# Design review: a minibinder for a Sphingomonas OmpR/PhoB-type domain

The target is an OmpR/PhoB-type domain-containing protein from Sphingomonas.

Target sequence: MASSAFFGERPGARWRPVIDCRTAIARRGALTLMDDPIEILRHGVPMGLSPTETALIALLVRRGRATQGEIAALFADVGSSAAHLSVNIFRIRRKFAAAGAPDPVEVLRGWGLRLRVEPDARGSTSLWIGGSGDIAAGMTR

Starting binder sequence: FPEEALDGFSSAELQAIIDRGKRLTTGRDRGRDRAIVRRIVADLSSDVSDEVVDAALDFVNFSRALQ

Modelled complex:
């Protein structure tokens, strides 16, 4: 949702409001996947993940779990390599720990990864996806 | 060991630890593997405390188990 600061400027504003019109692509428990820019929020707070880390968590938020093959394909798609998976998991875990959050990544040895779902403020762990993605894109914001 | 012992390493250094560690250790003799990892850490950092070395070894073994 929009949160605004009505006067104040990052470069270019002439005392005009800054309204965040981004919409969520998906939610699962405490995590929200945002678009434009793509990022992961926890309880509404940015987690500060790198692009590769964001892609991995986004996959887990949307699917709940991912096989080794799916993870390798994801890393290839973002211009990385599955050889970097361990460092990416380490960095994700350290960023979540710094925020006081539980570790979001469960390793299923020999199979892949599963999201450890932290419940939201209402206790829900349910997945929500913003329509078919076309709805989110069609909002023009 | 707590993962915070590795906070002093860059991502490139962590990857180097994993790449060299998996090549040079077996995961079958912790004492031997630990001595190897100590030398790897010493090439990258002035902090070669037991805490750092044990965390780095655990990280190598974690990475081996992912495969």
């Amino acid at each position: 949702m929009a949160s605004s600061a009505f006067f104040g400027e990052r470069p270019g504003a002439r005392w005009r409001p800054v309204i965040d019109c981004r919409t969520a692509i998906a939610r699962r428990g405490a995590l929200t996947l945002m678009d434009d820019p793509i990022e992961i929020l926890r309880h509404g707070v940015p987690m500060g993940l790198s692009p590769t880390e964001t892609a991995l968590i986004a996959l887990l938020v949307r699917r709940g779990r991912a096989t080794q093959g799916e993870i390798a394909a994801l890393f290839a798609d973002v211009g990385s390599s599955a050889a970097h998976l361990s460092v990416n998991i380490f960095r994700i875990r350290r960023k979540f720990a710094a925020a006081g959050a539980p570790d979001p990544v469960e390793v299923l040895r020999g199979w892949g990864l599963r999201l450890r779902v932290e419940p939201d403020a209402r206790g829900s762990t349910s997945l929500w996806i913003g329509g078919s993605g076309d709805i989110a894109a069609g909002m023009t914001r | 060991f707590p993962e915070e012992a590795l906070d002093g390493f860059s991502s490139a250094e962590l990857q180097a630890i994993i790449d060299r560690g998996k090549r040079l250790t077996t995961g079958r003799d912790r004492g031997r593997d630990r001595a190897i990892v100590r030398r790897i850490v010493a090439d990258l950092s002035s902090d070669v405390s037991d805490e750092v070395v044990d965390a780095a070894l655990d990280f190598v073994n974690f990475s081996r188990a992912l495969q």

Every structure and outcome here comes from prediction, not from measurement.

## The arginine-rich target helix and its surroundings

Step 1 puts glutamate in place of Phe62, in the binder's fourth helix. Predicted affinity increases. The phenylalanine lies against target Ser86, Ile89, Arg93 and Val107; the glutamate keeps the Val107 contact and forms a salt bridge with Arg93. Elsewhere, binder Ile18 meets target Ser86, and the backbones of binder Ala65 and target Gly110 form a hydrogen bond. Pairing with the arginine's charge, perhaps helped by these new contacts, seems to outweigh the ring's packing. This variant becomes the incumbent, the best design so far and the base for further edits.

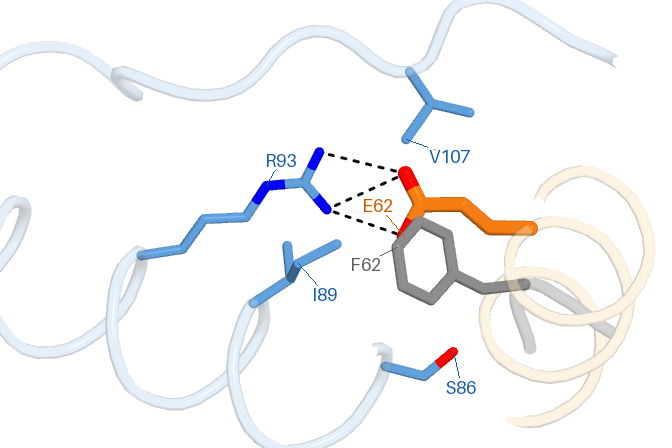
Glutamate (orange) in place of binder Phe62 (gray), with target Ser86, Ile89, Arg93 and Val107 in blue. Dashes in these pictures mark polar contacts in a single prediction; only those that persist from model to model count as bonds in the text.

Step 2 combines three binder edits: leucine in place of Glu3, aspartate in place of Ser11 and glutamate in place of Ala35. Together they increase predicted affinity, and all are kept. In the first helix, Leu3 gives up a salt bridge to target Arg93 but rests against Phe90, Arg93 and Arg94. In the second, Asp11 turns a hydrogen bond with target Arg91 into a salt bridge and also touches Val87. Position 35, in the third helix, has no lasting target contact in either form. The wider packing and the new charge pair are both plausible causes, but neither is isolated.

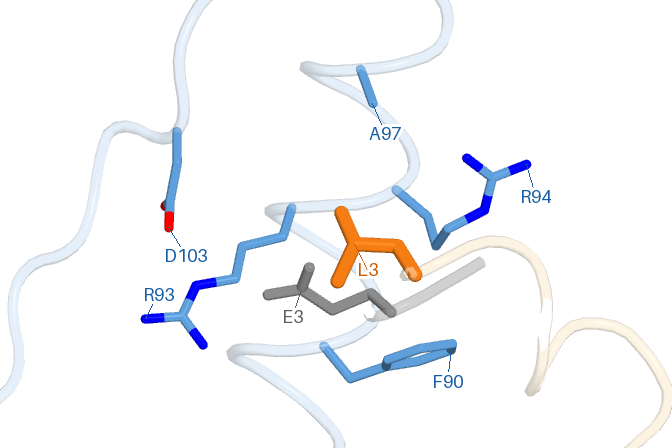
Leucine in place of binder Glu3, with target Phe90, Arg93 and Arg94.

Step 3 tries methionine in place of Phe1, at the binder's N-terminus, and predicted affinity is essentially unchanged. Neither residue holds a contact with the target, which fits the lack of effect. The incumbent keeps Phe1.

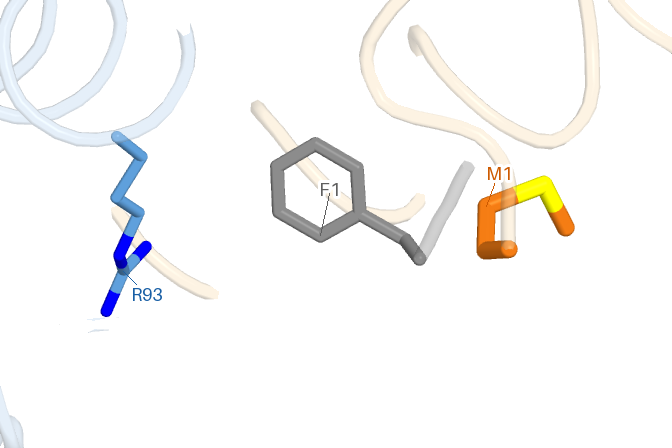
Methionine in place of binder Phe1, with target Arg93.

Step 4 gives the binder aspartate in place of Leu6, tyrosine in place of Asp11 and glutamine in place of Ala65. Predicted affinity decreases sharply, and the edits are dropped. The variant cannot be placed reliably on the target, so only the old contacts offer clues. Leu6 covers target Phe90, Asp11 pairs with target Arg91, and Ala65 sits against target Arg109 and Gly110. A charge beside the aromatic ring, a missing salt bridge or extra bulk at the loop could each be responsible.

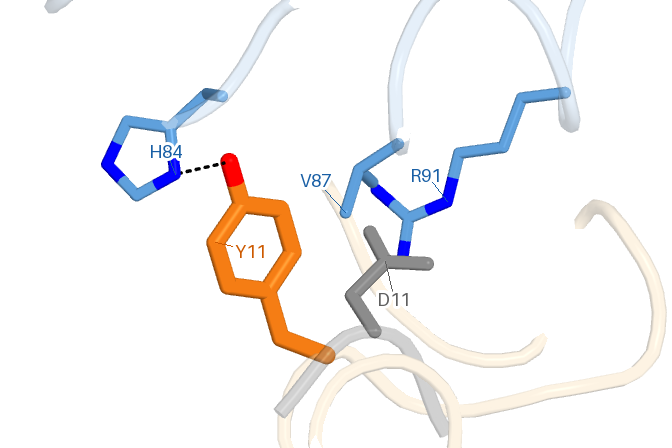
Tyrosine in place of binder Asp11, with target His84, Val87 and Arg91.

## Around target Ser86, Phe90 and Arg93

In step 5, leucine in place of binder Ser63 causes a large decrease in predicted affinity. The serine, in the fourth helix, hydrogen-bonds to target Ser86, whereas the leucine variant yields no trustworthy model of the complex. Leucine lacks the hydroxyl and needs more room, so lost bonding, crowding or both may explain the result. Ser63 stays.

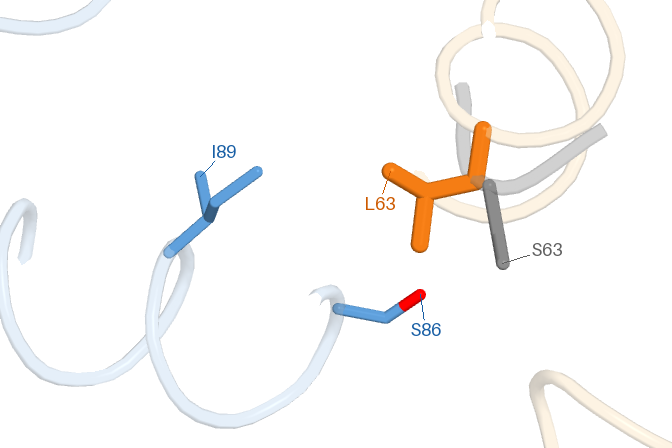
Leucine in place of binder Ser63, with target Ser86 and Ile89.

Step 6 introduces histidine in place of Ile18, in the binder's second helix. Predicted affinity decreases steeply, so the incumbent stands. Both side chains touch target Ser86. Binder Gln15 gains packing against target His84, while binder Gln67 loses its backbone hydrogen bond to target Gln68. These shifts do not readily explain so large a loss, though a flat, polar ring may fit here less well than an aliphatic side chain.

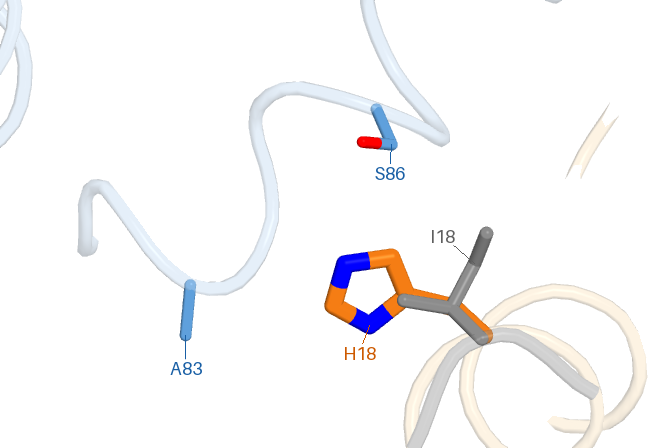
Histidine in place of binder Ile18, with target Ala83 and Ser86.

Step 7 edits the binder with methionine in place of Leu14, leucine in place of Phe59 and phenylalanine in place of Glu62. The result is a large decrease in predicted affinity, and nothing is kept. No dependable bound structure emerges. In the incumbent, Leu14 and Phe59 both cover target Val87 and Phe90, so reshaping them may disturb that patch even though the replacements are hydrophobic. Undoing the favorable edit of step 1 also removes the acid that pairs with target Arg93.

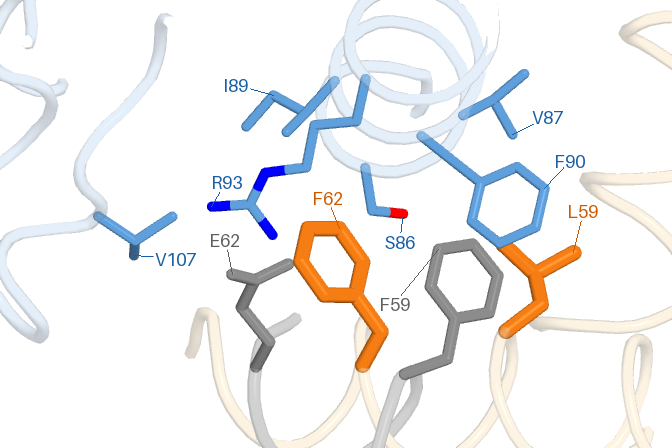
Phenylalanine in place of binder Glu62 and leucine in place of Phe59, with target Ser86, Val87, Phe90 and Arg93.

In step 8 the binder receives glutamate in place of Leu3, glutamine in place of Arg39 and phenylalanine in place of Glu62. Predicted affinity decreases greatly, leaving the incumbent as it is. Glu3 only grazes target Phe90 and Arg94, without recovering its original salt bridge. Phe62 regains its old packing, but the charge pair with target Arg93 disappears, as do the contacts that binder Ile18 and Ala65 gain in step 1. Position 39 stays off the interface, so the two reversions are the likelier causes.

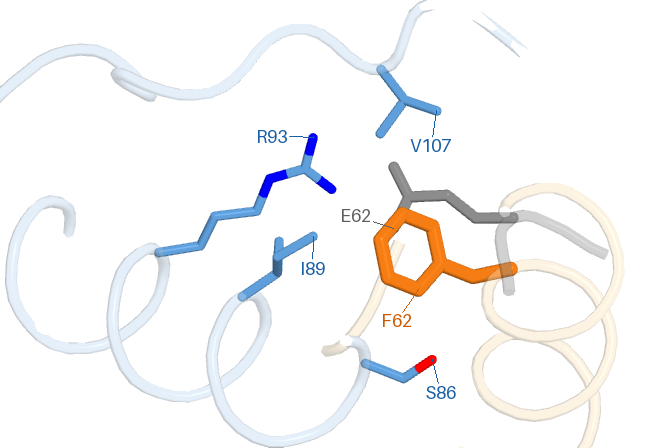
Phenylalanine in place of binder Glu62, with target Ser86, Ile89, Arg93 and Val107.

## The binder's N-terminus and the interface rim

Step 9 brings methionine in place of Phe1, asparagine in place of Pro2 and isoleucine in place of Val60. Predicted affinity increases, making this the new incumbent. None of these binder positions contacts the target consistently, before or after, so the contacts do not explain the gain. Met1 alone is neutral in step 3, which points toward Asn2, Ile60 or the combination, possibly acting through the binder's own fold.

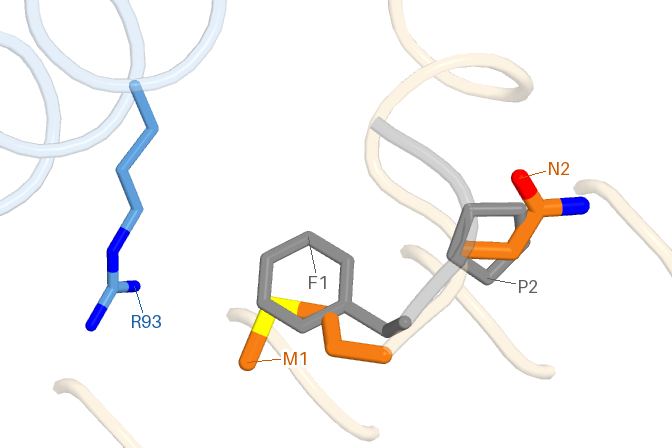
Methionine in place of binder Phe1 and asparagine in place of Pro2, with target Arg93.

Step 10 tests glutamine in place of Asp7, isoleucine in place of Gln15 and methionine in place of Phe59 on the binder. Predicted affinity holds about level, and the edits are not adopted. Gln7 hydrogen-bonds to and leans on target Arg94 instead of forming a salt bridge. Ile15 trades hydrogen bonds with target Ala83 and His84 for packing against them. Met59 still covers target Val87 and Phe90 but leaves Ser86, and binder Ile18 shifts from Ser86 to Ala83. Each edit keeps some of its partners, which may explain the tolerance, although gains and losses could also cancel.

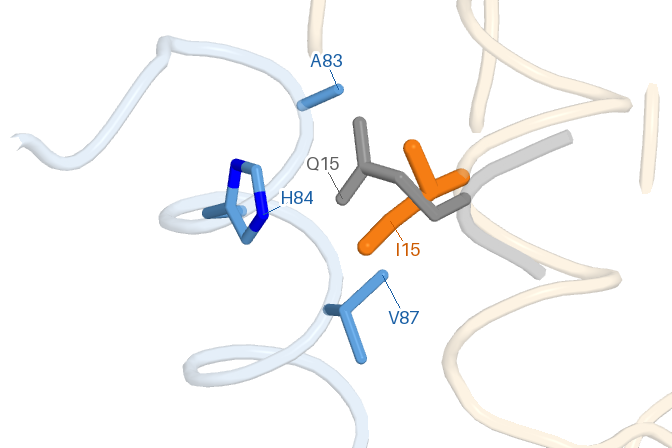
Isoleucine in place of binder Gln15, with target Ala83, His84 and Val87.

With methionine in place of binder Phe9, step 11 leaves predicted affinity much the same. This loop residue hydrogen-bonds to target Arg91 through its backbone, and methionine does likewise, so the side chain seems to matter little to the contact. Phe9 is retained.

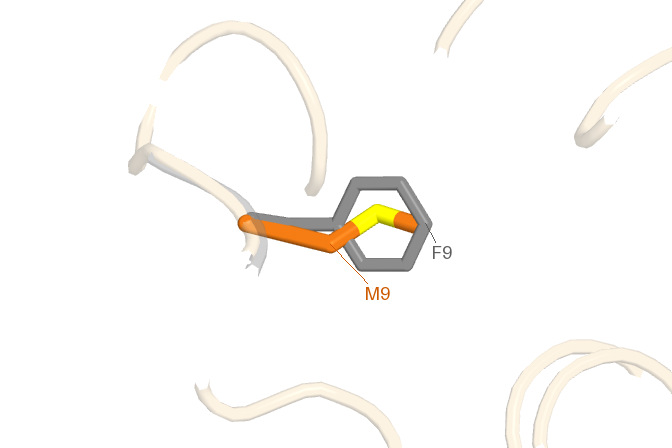
Methionine in place of binder Phe9, with no target residue near enough to draw.

## Target Phe90 and the patch around Val107

Step 12 gives the binder isoleucine in place of Leu6, tyrosine in place of Glu62 and glutamate in place of Leu66. A steep decrease in predicted affinity rules the set out. The variant's binding mode is uncertain. Leu66 normally lies against target Leu85 and Val107, a nonpolar surface likely to disfavor a carboxylate. Tyrosine cannot keep the salt bridge to target Arg93, and isoleucine may fit differently against target Phe90.

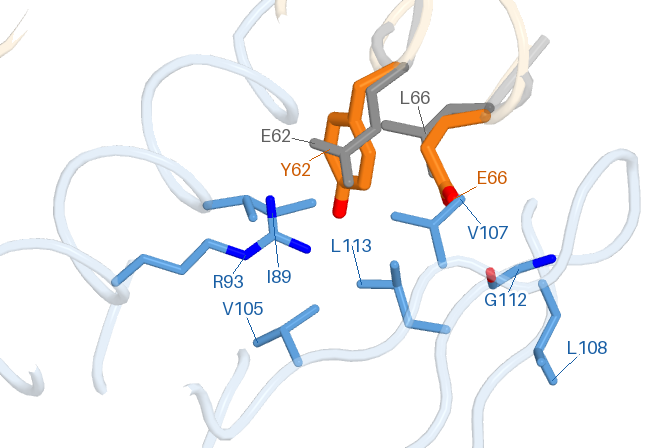
Glutamate in place of binder Leu66 and tyrosine in place of Glu62, overlaid on the incumbent's pose with target Ile89, Arg93 and Val107.

Step 13 uses valine in place of Leu6, histidine in place of Leu66 and asparagine in place of Gln67, the binder's last residue. Predicted affinity again decreases sharply, and the incumbent remains. Without a reliable model of the complex, the reasons are tentative. Valine may fall short of target Phe90, and histidine brings polarity to target Leu85 and Val107. Gln67 bonds to target Gln68 through the backbone, making its replacement a less obvious cause.

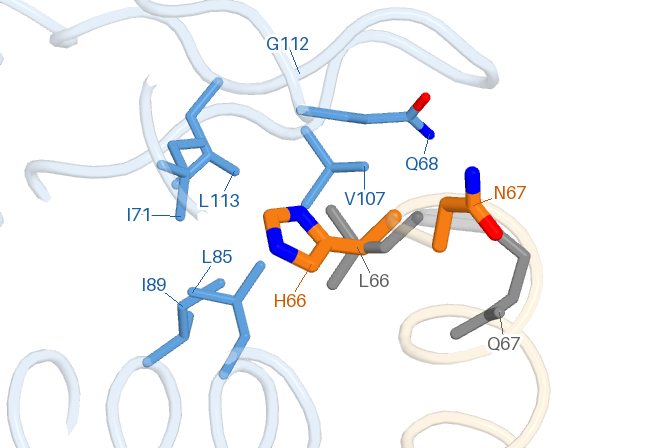
Histidine in place of binder Leu66 and asparagine in place of Gln67, overlaid on the incumbent's pose with target Gln68, Leu85 and Val107.

## Along the target helix from Arg94 to the Ala83 loop

Step 14 sets proline in place of binder Glu4, with no appreciable change in predicted affinity. The glutamate only brushes target Arg94, while proline rests against it. Proline often disrupts helices, but is probably tolerated here because it sits near the start of one. The edit is not carried forward.

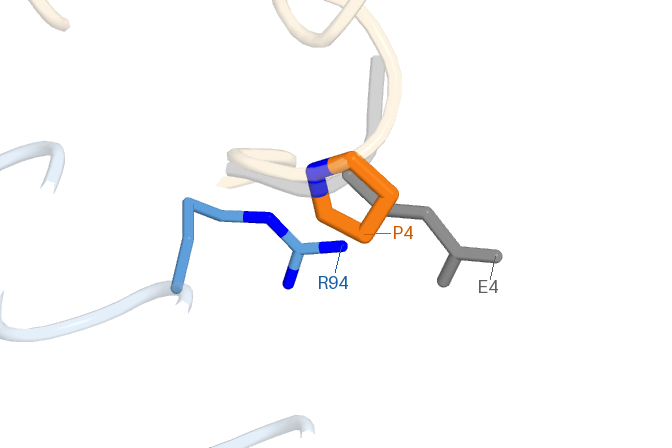
Proline in place of binder Glu4, with target Arg94.

Step 15 combines isoleucine in place of Leu3, glutamate in place of Asp11 and glutamine in place of Leu14. These binder edits decrease predicted affinity by a wide margin and are discarded. Ile3 keeps target Phe90 and Arg93 and adds Arg94. Glu11 retains the salt bridge to target Arg91, but both it and Gln14 lose touch with target Val87, and binder Phe9 loses its backbone bond to Arg91. Uncovering Val87 and bringing a polar amide against Phe90 are plausible costs, though no edit can be singled out.

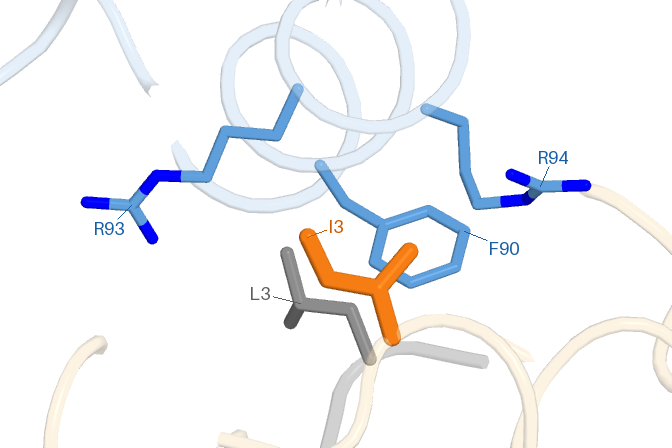
Isoleucine in place of binder Leu3, with target Phe90, Arg93 and Arg94.

In step 16 the binder takes isoleucine in place of Gln15, threonine in place of Phe59 and histidine in place of Ser63. Predicted affinity decreases, and the incumbent is kept. Ile15 again swaps hydrogen bonds for packing. His63 preserves the hydrogen bond to target Ser86 and reaches Ala82 and Ala83, and other new contacts include a bond from binder Asp19 to target Ser81. However, Thr59 leaves target Ser86 and Val87 and scarcely reaches Phe90, which binder Leu14 also loses. The gains at the rim apparently cannot make up for thinner packing at the center.

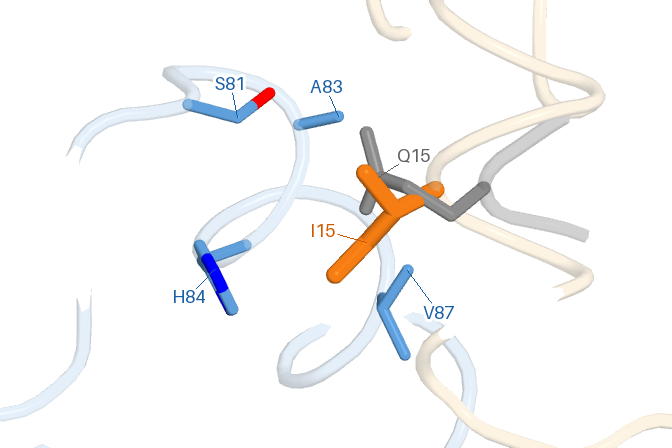
Isoleucine in place of binder Gln15, with target Ser81, Ala83, His84 and Val87.

## The whole interface

The best design is the incumbent from step 9, carrying Met1, Asn2, Leu3, Asp11, Glu35, Ile60 and Glu62. Its predicted affinity is far higher than that of the starting binder, and its interface is modelled with confidence.

Final binder sequence: MNLEALDGFSDAELQAIIDRGKRLTTGRDRGRDREIVRRIVADLSSDVSDEVVDAALDFINESRALQ

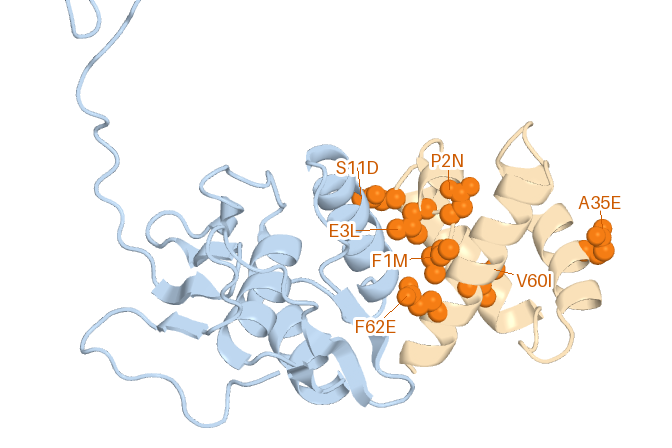
The final complex, with the target in pale blue, the binder in pale orange and side chains that differ from the start as orange spheres.

The predictions favor hydrophobic cover for target Val87 and Phe90, supplied by binder Leu3, Leu6, Leu14 and Phe59, with Leu66 against target Leu85 and Val107. Around this they favor acids facing the target's arginines: Glu62 for Arg93, Asp11 for Arg91 and, less strictly, Asp7 for Arg94. Of these, only Glu62 has its benefit isolated. Beside target Ser86, they favor aliphatic Ile18 and a hydrogen-bonding side chain at binder position 63.

The clearest edits to avoid are histidine at binder position 18 and leucine at 63. Grouped edits also argue against aromatics at 62, polar or charged residues at 6, 14 and 66, and a small side chain at 59. Binder positions 1, 4 and 9 tolerate the replacements tried, as do 7, 15 and 59 together when 59 stays large and hydrophobic.